# Side-chain recognition between a nanobody and a nicotinamide N-methyltransferase-like protein

The target was a nicotinamide N-methyltransferase-like protein from jawed vertebrates (Gnathostomata), and the binder was a nanobody of 114 residues. All structures and binding effects described here were computed, and none was checked by experiment.

Target sequence: MEIGFSDGDYYEEKFDSRVFLETYFNSTFGHRQENEFLAFTLKNLVNVFSSGPKFRRLLEIGSGPCLHFALCASGHATEMVLSDFVPSNCQEIELWLKNDAGAFDWSHFAKLVCELEGNREKWTEKERKLRDSIKQVLRCDVNQTNPLDPVELEPVDCLMTSLCLEVACKDKAAYCAALRNVTALLKPGGVLIMNGVLNQTFYTVNNHKFSCVKFDQAFLRNILKEVGYEIEQLEIFDGLDKSQNTLSDFNAIFFLVAQKNKNAPC

Starting nanobody: QVQLVESGGGLVQAEGSLRLSCLVSGDKFNKFAAGWYRQAPGKQREFVARIYIQGLTDYADSVRGRFTISKDNSKKTLYLQMGSLQPEDTAVYYCRLSLLTSYWGQGTQVTVSS

Predicted starting complex, target first:
Amino acid sequence: MEIGFSDGDYYEEKFDSRVFLETYFNSTFGHRQENEFLAFTLKNLVNVFSSGPKFRRLLEIGSGPCLHFALCASGHATEMVLSDFVPSNCQEIELWLKNDAGAFDWSHFAKLVCELEGNREKWTEKERKLRDSIKQVLRCDVNQTNPLDPVELEPVDCLMTSLCLEVACKDKAAYCAALRNVTALLKPGGVLIMNGVLNQTFYTVNNHKFSCVKFDQAFLRNILKEVGYEIEQLEIFDGLDKSQNTLSDFNAIFFLVAQKNKNAPC
Amino acid sequence: QVQLVESGGGLVQAEGSLRLSCLVSGDKFNKFAAGWYRQAPGKQREFVARIYIQGLTDYADSVRGRFTISKDNSKKTLYLQMGSLQPEDTAVYYCRLSLLTSYWGQGTQVTVSS
Repeated sequence: MEIGFSDGDYYEEKFDSRVFLETYFNSTFGHRQENEFLAFTLKNLVNVFSSGPKFRRLLEIGSGPCLHFALCASGHATEMVLSDFVPSNCQEIELWLKNDAGAFDWSHFAKLVCELEGNREKWTEKERKLRDSIKQVLRCDVNQTNPLDPVELEPVDCLMTSLCLEVACKDKAAYCAALRNVTALLKPGGVLIMNGVLNQTFYTVNNHKFSCVKFDQAFLRNILKEVGYEIEQLEIFDGLDKSQNTLSDFNAIFFLVAQKNKNAPC
Repeated sequence: QVQLVESGGGLVQAEGSLRLSCLVSGDKFNKFAAGWYRQAPGKQREFVARIYIQGLTDYADSVRGRFTISKDNSKKTLYLQMGSLQPEDTAVYYCRLSLLTSYWGQGTQVTVSS
């Protein structure tokens, strides 16, 4: 059965931020398919951030209620801006920033990131540096020309996005337009880090299905080139055991790093 | 420190073949994408081929089907097998490791005579 596009009203009504966290981020140490997804993603993120110079300003588009990307960037960017479409997702991040007793516990991810980095920094310090680095948590809508409207942010050095454009967009044409919209937020020569799924049509939170644009690796490579990126890293993980996964239907996950061409028009 | 040393360049007749090698020192070879670039006299350096960490590849249109990039992680060596060479392929060929920072070799000359 094909599901219809999950628009912004559907997300605001049906997307439960805490259930999402508990469904997909409750533990990093099991052997479930979600843990393999997270392990693949975190290993690649740590490798990227450990390889080069510190960014002055980094923007995450579509953070959800999640801090695992930002934890990997902690210590590698002077300033960070996080953003998401769903107000309750931004509220989860704000709770954590305030160190509120009701905040989701990210310590198991902070510990894992520090372990992957070789324990250069204790996990408490990793969290403290992250709280110091996040300057704003903004609403965003990637379907707008300025996704951060009405905020006019100076273009950033690094843009991160995970599992955002494919769920925010009705179809491939909208995906291309959304990619162009977010690309305008990145400096010429700036770095895009993107993580996502291939050939997914839905994912599930609290028994509600949410639509996803279905695409393959060829589409992804072509649109990045068309928008004005040079791909510097592309990794695919397709060894997932899907026999027990009823929450989503992707067949592979991707991780990429791309550089915006210095003369790209968008 | 990461050092990249190219070898295997030289003079070859049109339609001939060459295999370039790039030996990489240090512990970063299997953590970076690796690739080949080239620069002809009077032209800007241009992309030739890239191999990603897990082995996916990408090629410039001008060499697709004629050149093959590969690597051997145990030997920390990057390869470029060049076939059906044409005079337009004449250039200095550079190997590159990159993620957020790029490391470059010193280059090896390939000259294709008519």

The site included a strand at target residues E230–I236, with R221 and K225 on a nearby helix. Beside it lay a largely nonpolar patch formed by V48, S51, G52, F55, V191 and V257. Numbering is sequential along each chain and follows no antibody scheme. Each mutant was built on and compared with the reference, the best design up to that point.

## 1. Q54N

Binder Q54, in CDR2, lay against target E235 and hydrogen-bonded to it through its own backbone. Shortening it to asparagine brought a large predicted loss, and no reliable complex emerged. Asparagine retains both backbone and amide, so the reach of glutamine probably mattered.

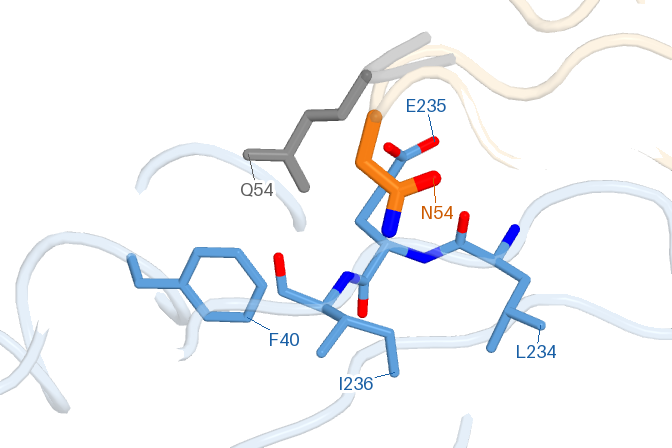
Q54N overlaid on the reference pose near target L234, E235 and I236, with the old side chain gray, the new one orange and target residues blue. Dashes in these pictures mark polar contacts in a single prediction; the description keeps to bonds found in a majority of the models.

## 2. L99Y

In CDR3, binder L99 touched target N47, V48, S51 and Q233. The tyrosine mutant was a poorer predicted binder. Its ring met target V48, G52 and V257, while binder Y52 lost its hydrogen bond to I231 and binder L100 lost contact with V48. The bulkier residue may have displaced its neighbours.

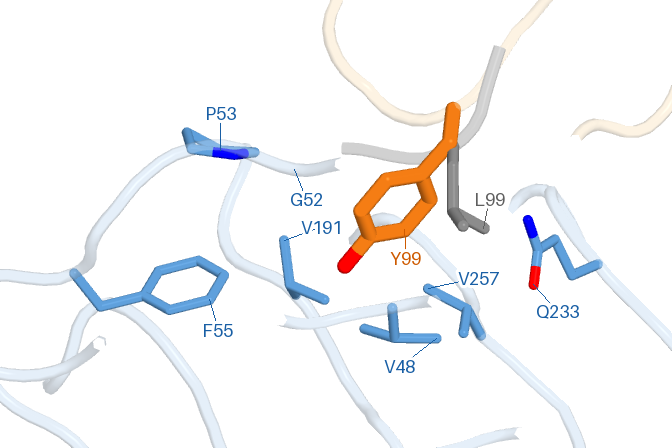
L99Y among target V48, G52, Q233 and V257.

## 3. Y52V

Binder Y52, in CDR2, stretched along target I231–L234 and hydrogen-bonded to the I231 backbone. With valine there, the design ranked far worse and could not be placed with confidence. Valine offers neither a hydroxyl nor a broad ring face, and this mutant could not show which was missed.

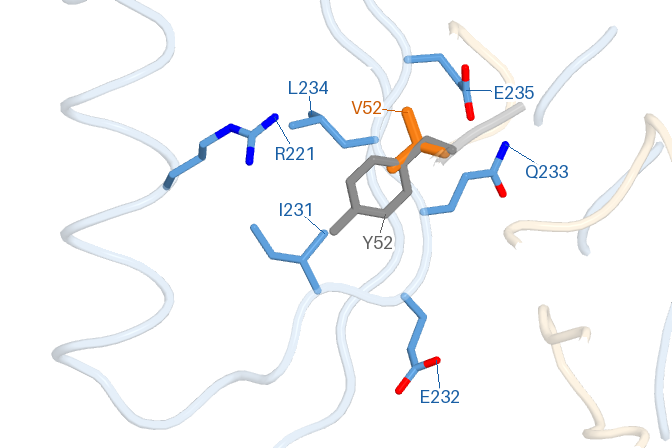
Y52V superimposed on the reference pose beside target I231–L234.

## 4. D58G and T101V

Binder D58 in CDR2 only grazed target R221, and T101 in CDR3 brushed target S51, G52 and P53. Replacing them with glycine and valine caused a large predicted loss and left the binding geometry uncertain. Such light contacts did not explain the result, and neither mutation could be singled out.

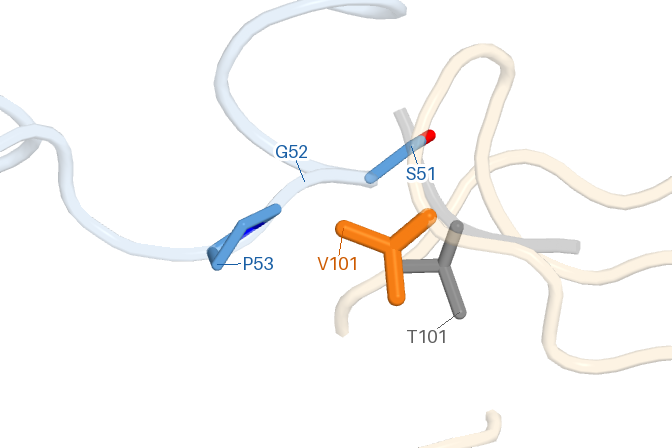
T101V beside target S51, G52 and P53.

## 5. K31R, R50K and Y52F

Binder K31, in CDR1, bonded through its backbone to target N47. In CDR2, R50 formed a salt bridge with target E230, and both R50 and Y52 hydrogen-bonded to the I231 backbone. The triple mutant outperformed the starting design in silico and became the reference.

R31 and K50 kept their hydrogen bonds, but the E230 bridge disappeared. F52 still covered target I231–L234 without a hydroxyl, suggesting that the ring was the useful part of tyrosine. Since polar contacts were only lost, the source of the gain remained unclear.

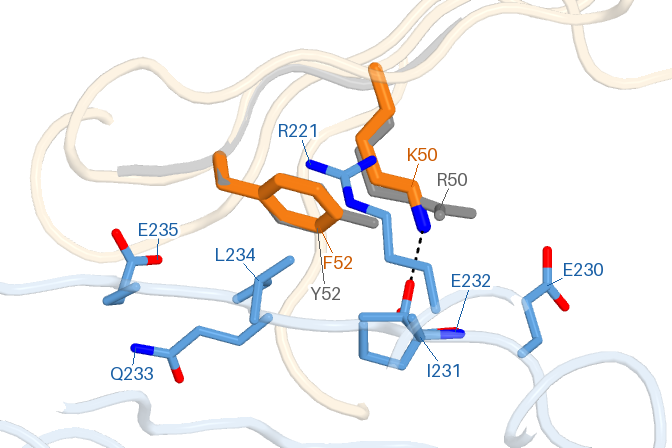
Y52F and R50K along target E230–L234.

## 6. L56I, R96T and S98W

Binder L56, in CDR2, rested on target L234 and I236. In CDR3, R96 formed a salt bridge with target E232, and S98 hydrogen-bonded to the same residue. The modelled interaction became much weaker.

I56 kept its partners and added E235, and W98 both bonded to and lay against E232. However, T96 made no lasting contact, and binder L99 parted from target N47. Losing the charge pair was a plausible cause, though it was not isolated.

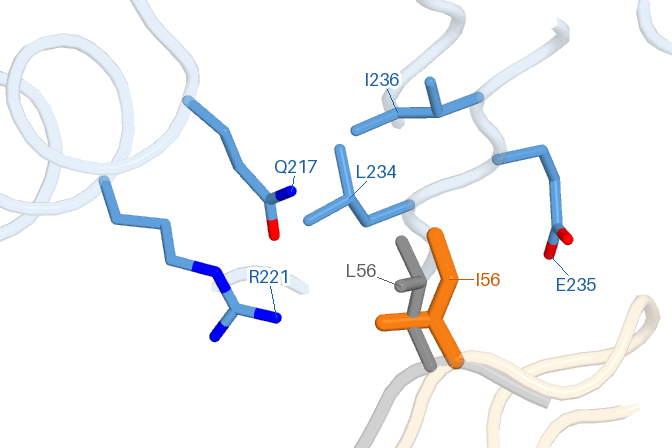
L56I near target L234, E235 and I236.

## 7. F52T and L56I

Binder F52 covered target I231–L234, and L56 continued the contact over L234 and I236. This mutant underperformed badly in silico, with no dependable placement. Loss of the ring was the likelier cause, by analogy with Y52V, but a contribution from I56 could not be excluded.

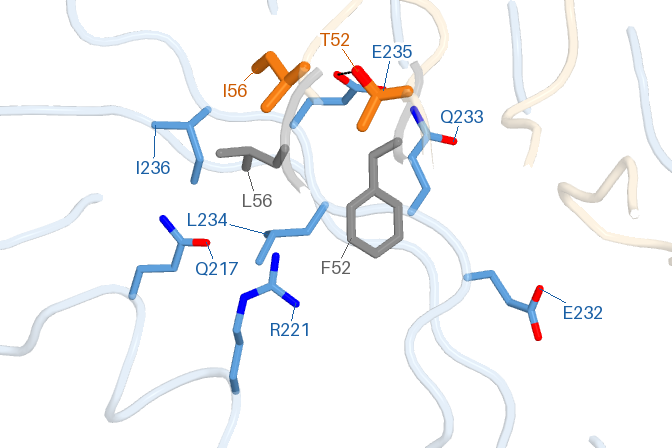
F52T and L56I beside target E232–I236.

## 8. S98H

Binder S98 shared target E232 with R96, supplying a hydrogen bond. Histidine in its place ranked worse. It kept that bond, but binder R96 lost its salt bridge and L99 its contact with target N47. The larger side chain probably crowded the arginine away from the carboxylate.

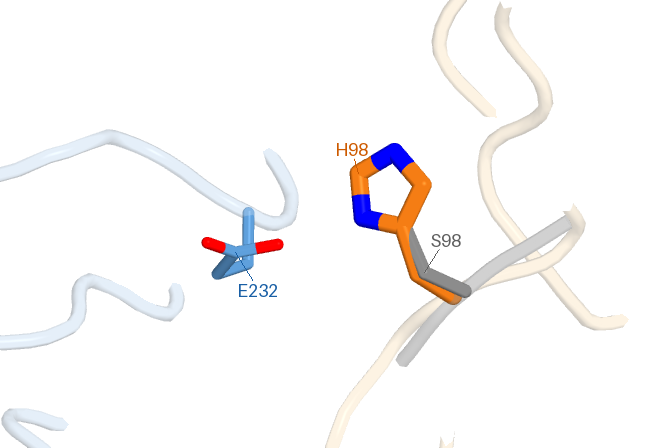
S98H next to target E232.

## 9. K50F

Binder K50 donated a hydrogen bond to the backbone of target I231. Phenylalanine gave a far poorer predicted binder, whose position on the target was unresolved. A phenyl ring cannot supply that bond, and it probably suited the space between acidic E230 and E232 less well than lysine or arginine.

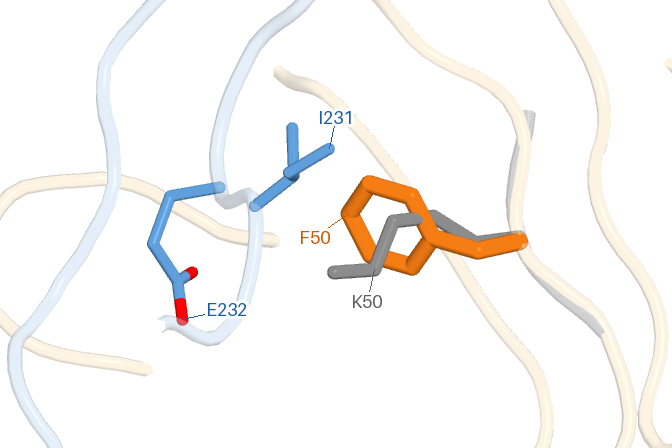
K50F mapped onto the reference pose near target I231 and E232.

## 10. F52L

This mutation replaced the binder ring lying along target I231–L234 with leucine. The predicted loss was large, and no convincing complex formed. Together with Y52V, this suggested that hydrophobicity alone was insufficient and that the strand favored a broad, flat partner.

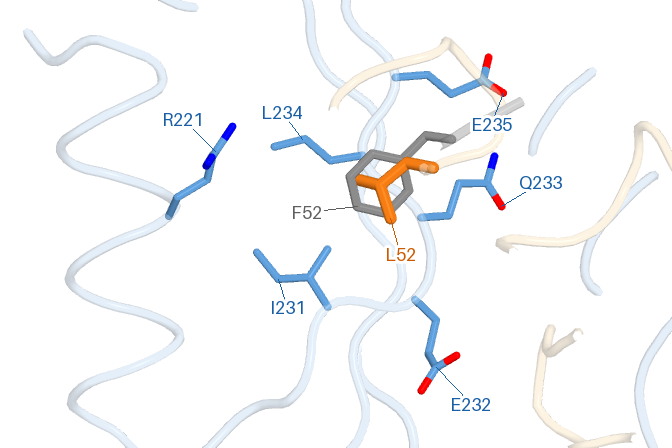
F52L beside target I231–L234.

## 11. F32L, I53Y and L99T

Binder F32, in CDR1, touched target S51. I53 lay against target Q233 and E235, bonding to the latter through its backbone, and L99 met N47, V48 and Q233. The mutant ranked far worse and had no well-defined binding mode. Smaller residues at 32 and 99 may have left gaps, or tyrosine may have crowded the strand, but these effects were inseparable.

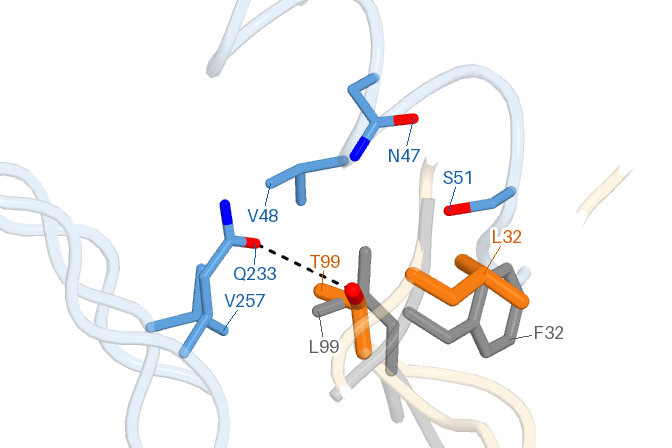
L99T and F32L near target N47, V48, S51 and Q233.

## 12. R31N and L99I

Binder R31 bonded through its backbone to target N47, while L99 contacted N47, V48 and Q233. The pair produced a predicted gain, and both mutations entered the reference.

N31 preserved the backbone bond, and I99 settled against target V48, S51 and V257. Elsewhere, binder K50 gained a salt bridge to E232, L100 reached G52, and T101 hydrogen-bonded to the S51 backbone. Isoleucine may have seated CDR3 more snugly in the nonpolar patch, although N31 could also have contributed.

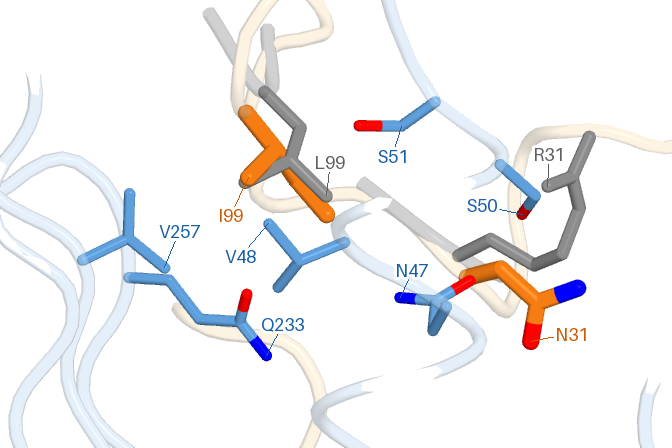
L99I and R31N near target N47, V48, S51 and V257.

## 13. F52V, I53L and L100M

Binder F52 and I53 together spanned target I231–E235, while L100 nestled among V48, G52, F55 and V191. The mutant underperformed by a wide margin in silico and could not be positioned reliably. Valine at 52 had already been damaging alone in the starting design, so little could be inferred about the other mutations.

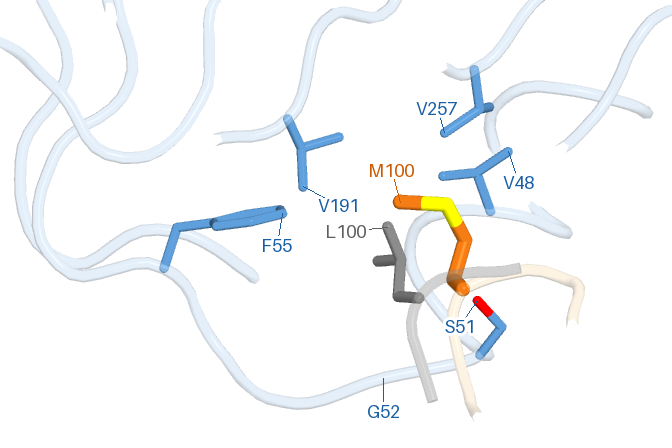
L100M overlaid on the reference pose among target V48, G52, F55 and V191.

## 14. F52S and Q54L

Binder F52 lay along target I231–L234, and Q54 met E235 through side-chain contact and a backbone hydrogen bond. The modelled interaction weakened sharply, leaving no trustworthy arrangement. Either mutation might have been responsible: serine removed the ring, and leucine put a nonpolar group beside an acidic residue.

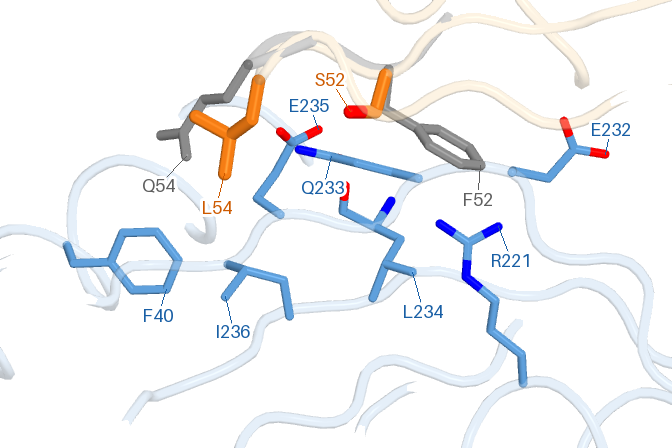
F52S and Q54L superimposed on the reference pose along target E232–I236.

## 15. F52Y, D58E and T101V

In the reference, binder F52 covered target I231–L234, D58 formed a salt bridge with K225, and T101 bonded to the S51 backbone. The combination was a much poorer predicted binder.

Y52 covered only target Q233 and L234, E58 paired with R221 instead of K225, and V101 merely skimmed S51 and P53. Binder N31 gained contact with N47, but F32 left S51, L56 left I236, and K50 lost its E232 bridge. The whole binder seemed to have shifted. Tyrosine had been accommodated in the starting design, which cast suspicion on the longer acid or the missing threonine hydroxyl without settling the matter.

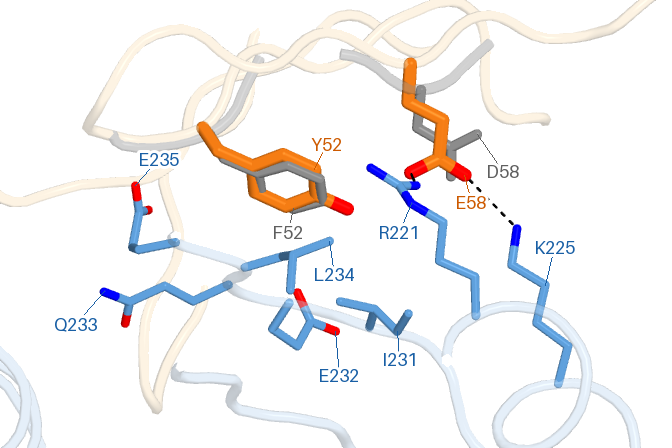
F52Y and D58E near target R221, K225, Q233 and L234.

## 16. N31L, F52T and S98R

Binder N31 bonded through its backbone to target N47, F52 lay over I231–L234, and S98 hydrogen-bonded to E232. The design ranked far worse, and its docking was uncertain. Although arginine could in principle pair with E232, earlier mutants suggested that both added bulk at 98 and loss of the ring at 52 were costly.

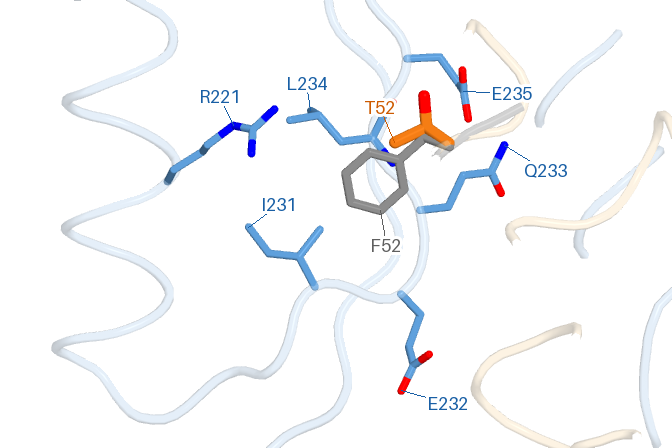
F52T mapped onto the reference pose beside target I231–L234.

## 17. A33T

Binder A33, in CDR1, made only marginal contact with target E232. With threonine, the modelled interaction got stronger, and the mutation was kept.

T33 hydrogen-bonded to the E232 backbone. Binder Y37, in the framework, gained a hydrogen bond to target E230, K50 regained a salt bridge to E230, and I99 reached Q233, although I53 lost its side-chain contact with E235. The small hydroxyl-bearing residue probably satisfied an available backbone group and drew the binder closer to the strand.

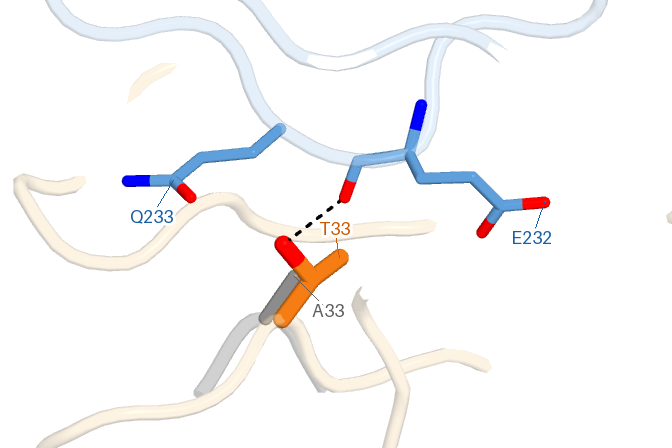
A33T beside target E232 and Q233.

## What the target favors

The best design carried K31N, A33T, R50K, Y52F and L99I. It ranked far better than the starting nanobody, and its interface was predicted with confidence.

Final nanobody: QVQLVESGGGLVQAEGSLRLSCLVSGDKFNNFTAGWYRQAPGKQREFVAKIFIQGLTDYADSVRGRFTISKDNSKKTLYLQMGSLQPEDTAVYYCRLSILTSYWGQGTQVTVSS

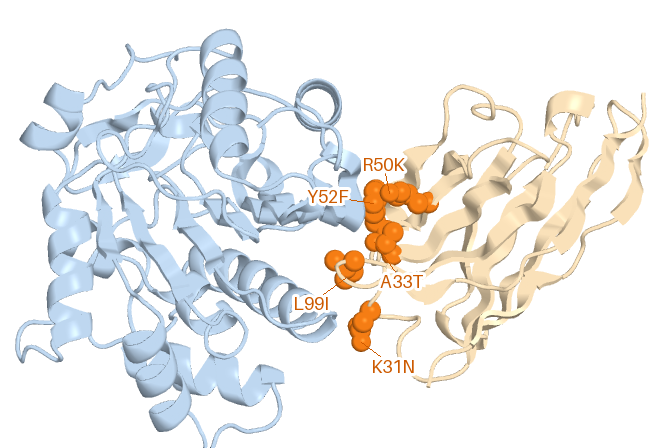
The final complex, with the target pale blue, the binder pale orange and side chains that differ from the start shown as orange spheres.

Along the target's E230–I236 strand, the predictions favor an aromatic ring at binder position 52, phenylalanine in the best design, with glutamine at 54 and an aliphatic residue at 56. They also favor hydrogen bonds to the strand's backbone, from a basic residue at 50 and threonine at 33. The acidic side chains were met by binder K50 and Y37 at E230, and by R96 and a small serine at 98 at E232.

In the nonpolar patch around target V48, the models favor aliphatic residues, isoleucine at binder position 99 and leucine at 100. At the margins, binder F32 and T101 engaged target S51, and D58 paired with K225, though none was tested alone. Position 31 bonded through its backbone and accepted lysine, arginine and asparagine.

The predictions argue against non-aromatic residues at binder position 52, phenylalanine at 50, shortening Q54 to asparagine, and bulky rings at 98 or 99. Removing R96, or changing D58 and T101 together, also accompanied large predicted losses, but the individual effects of those mutations remain unresolved.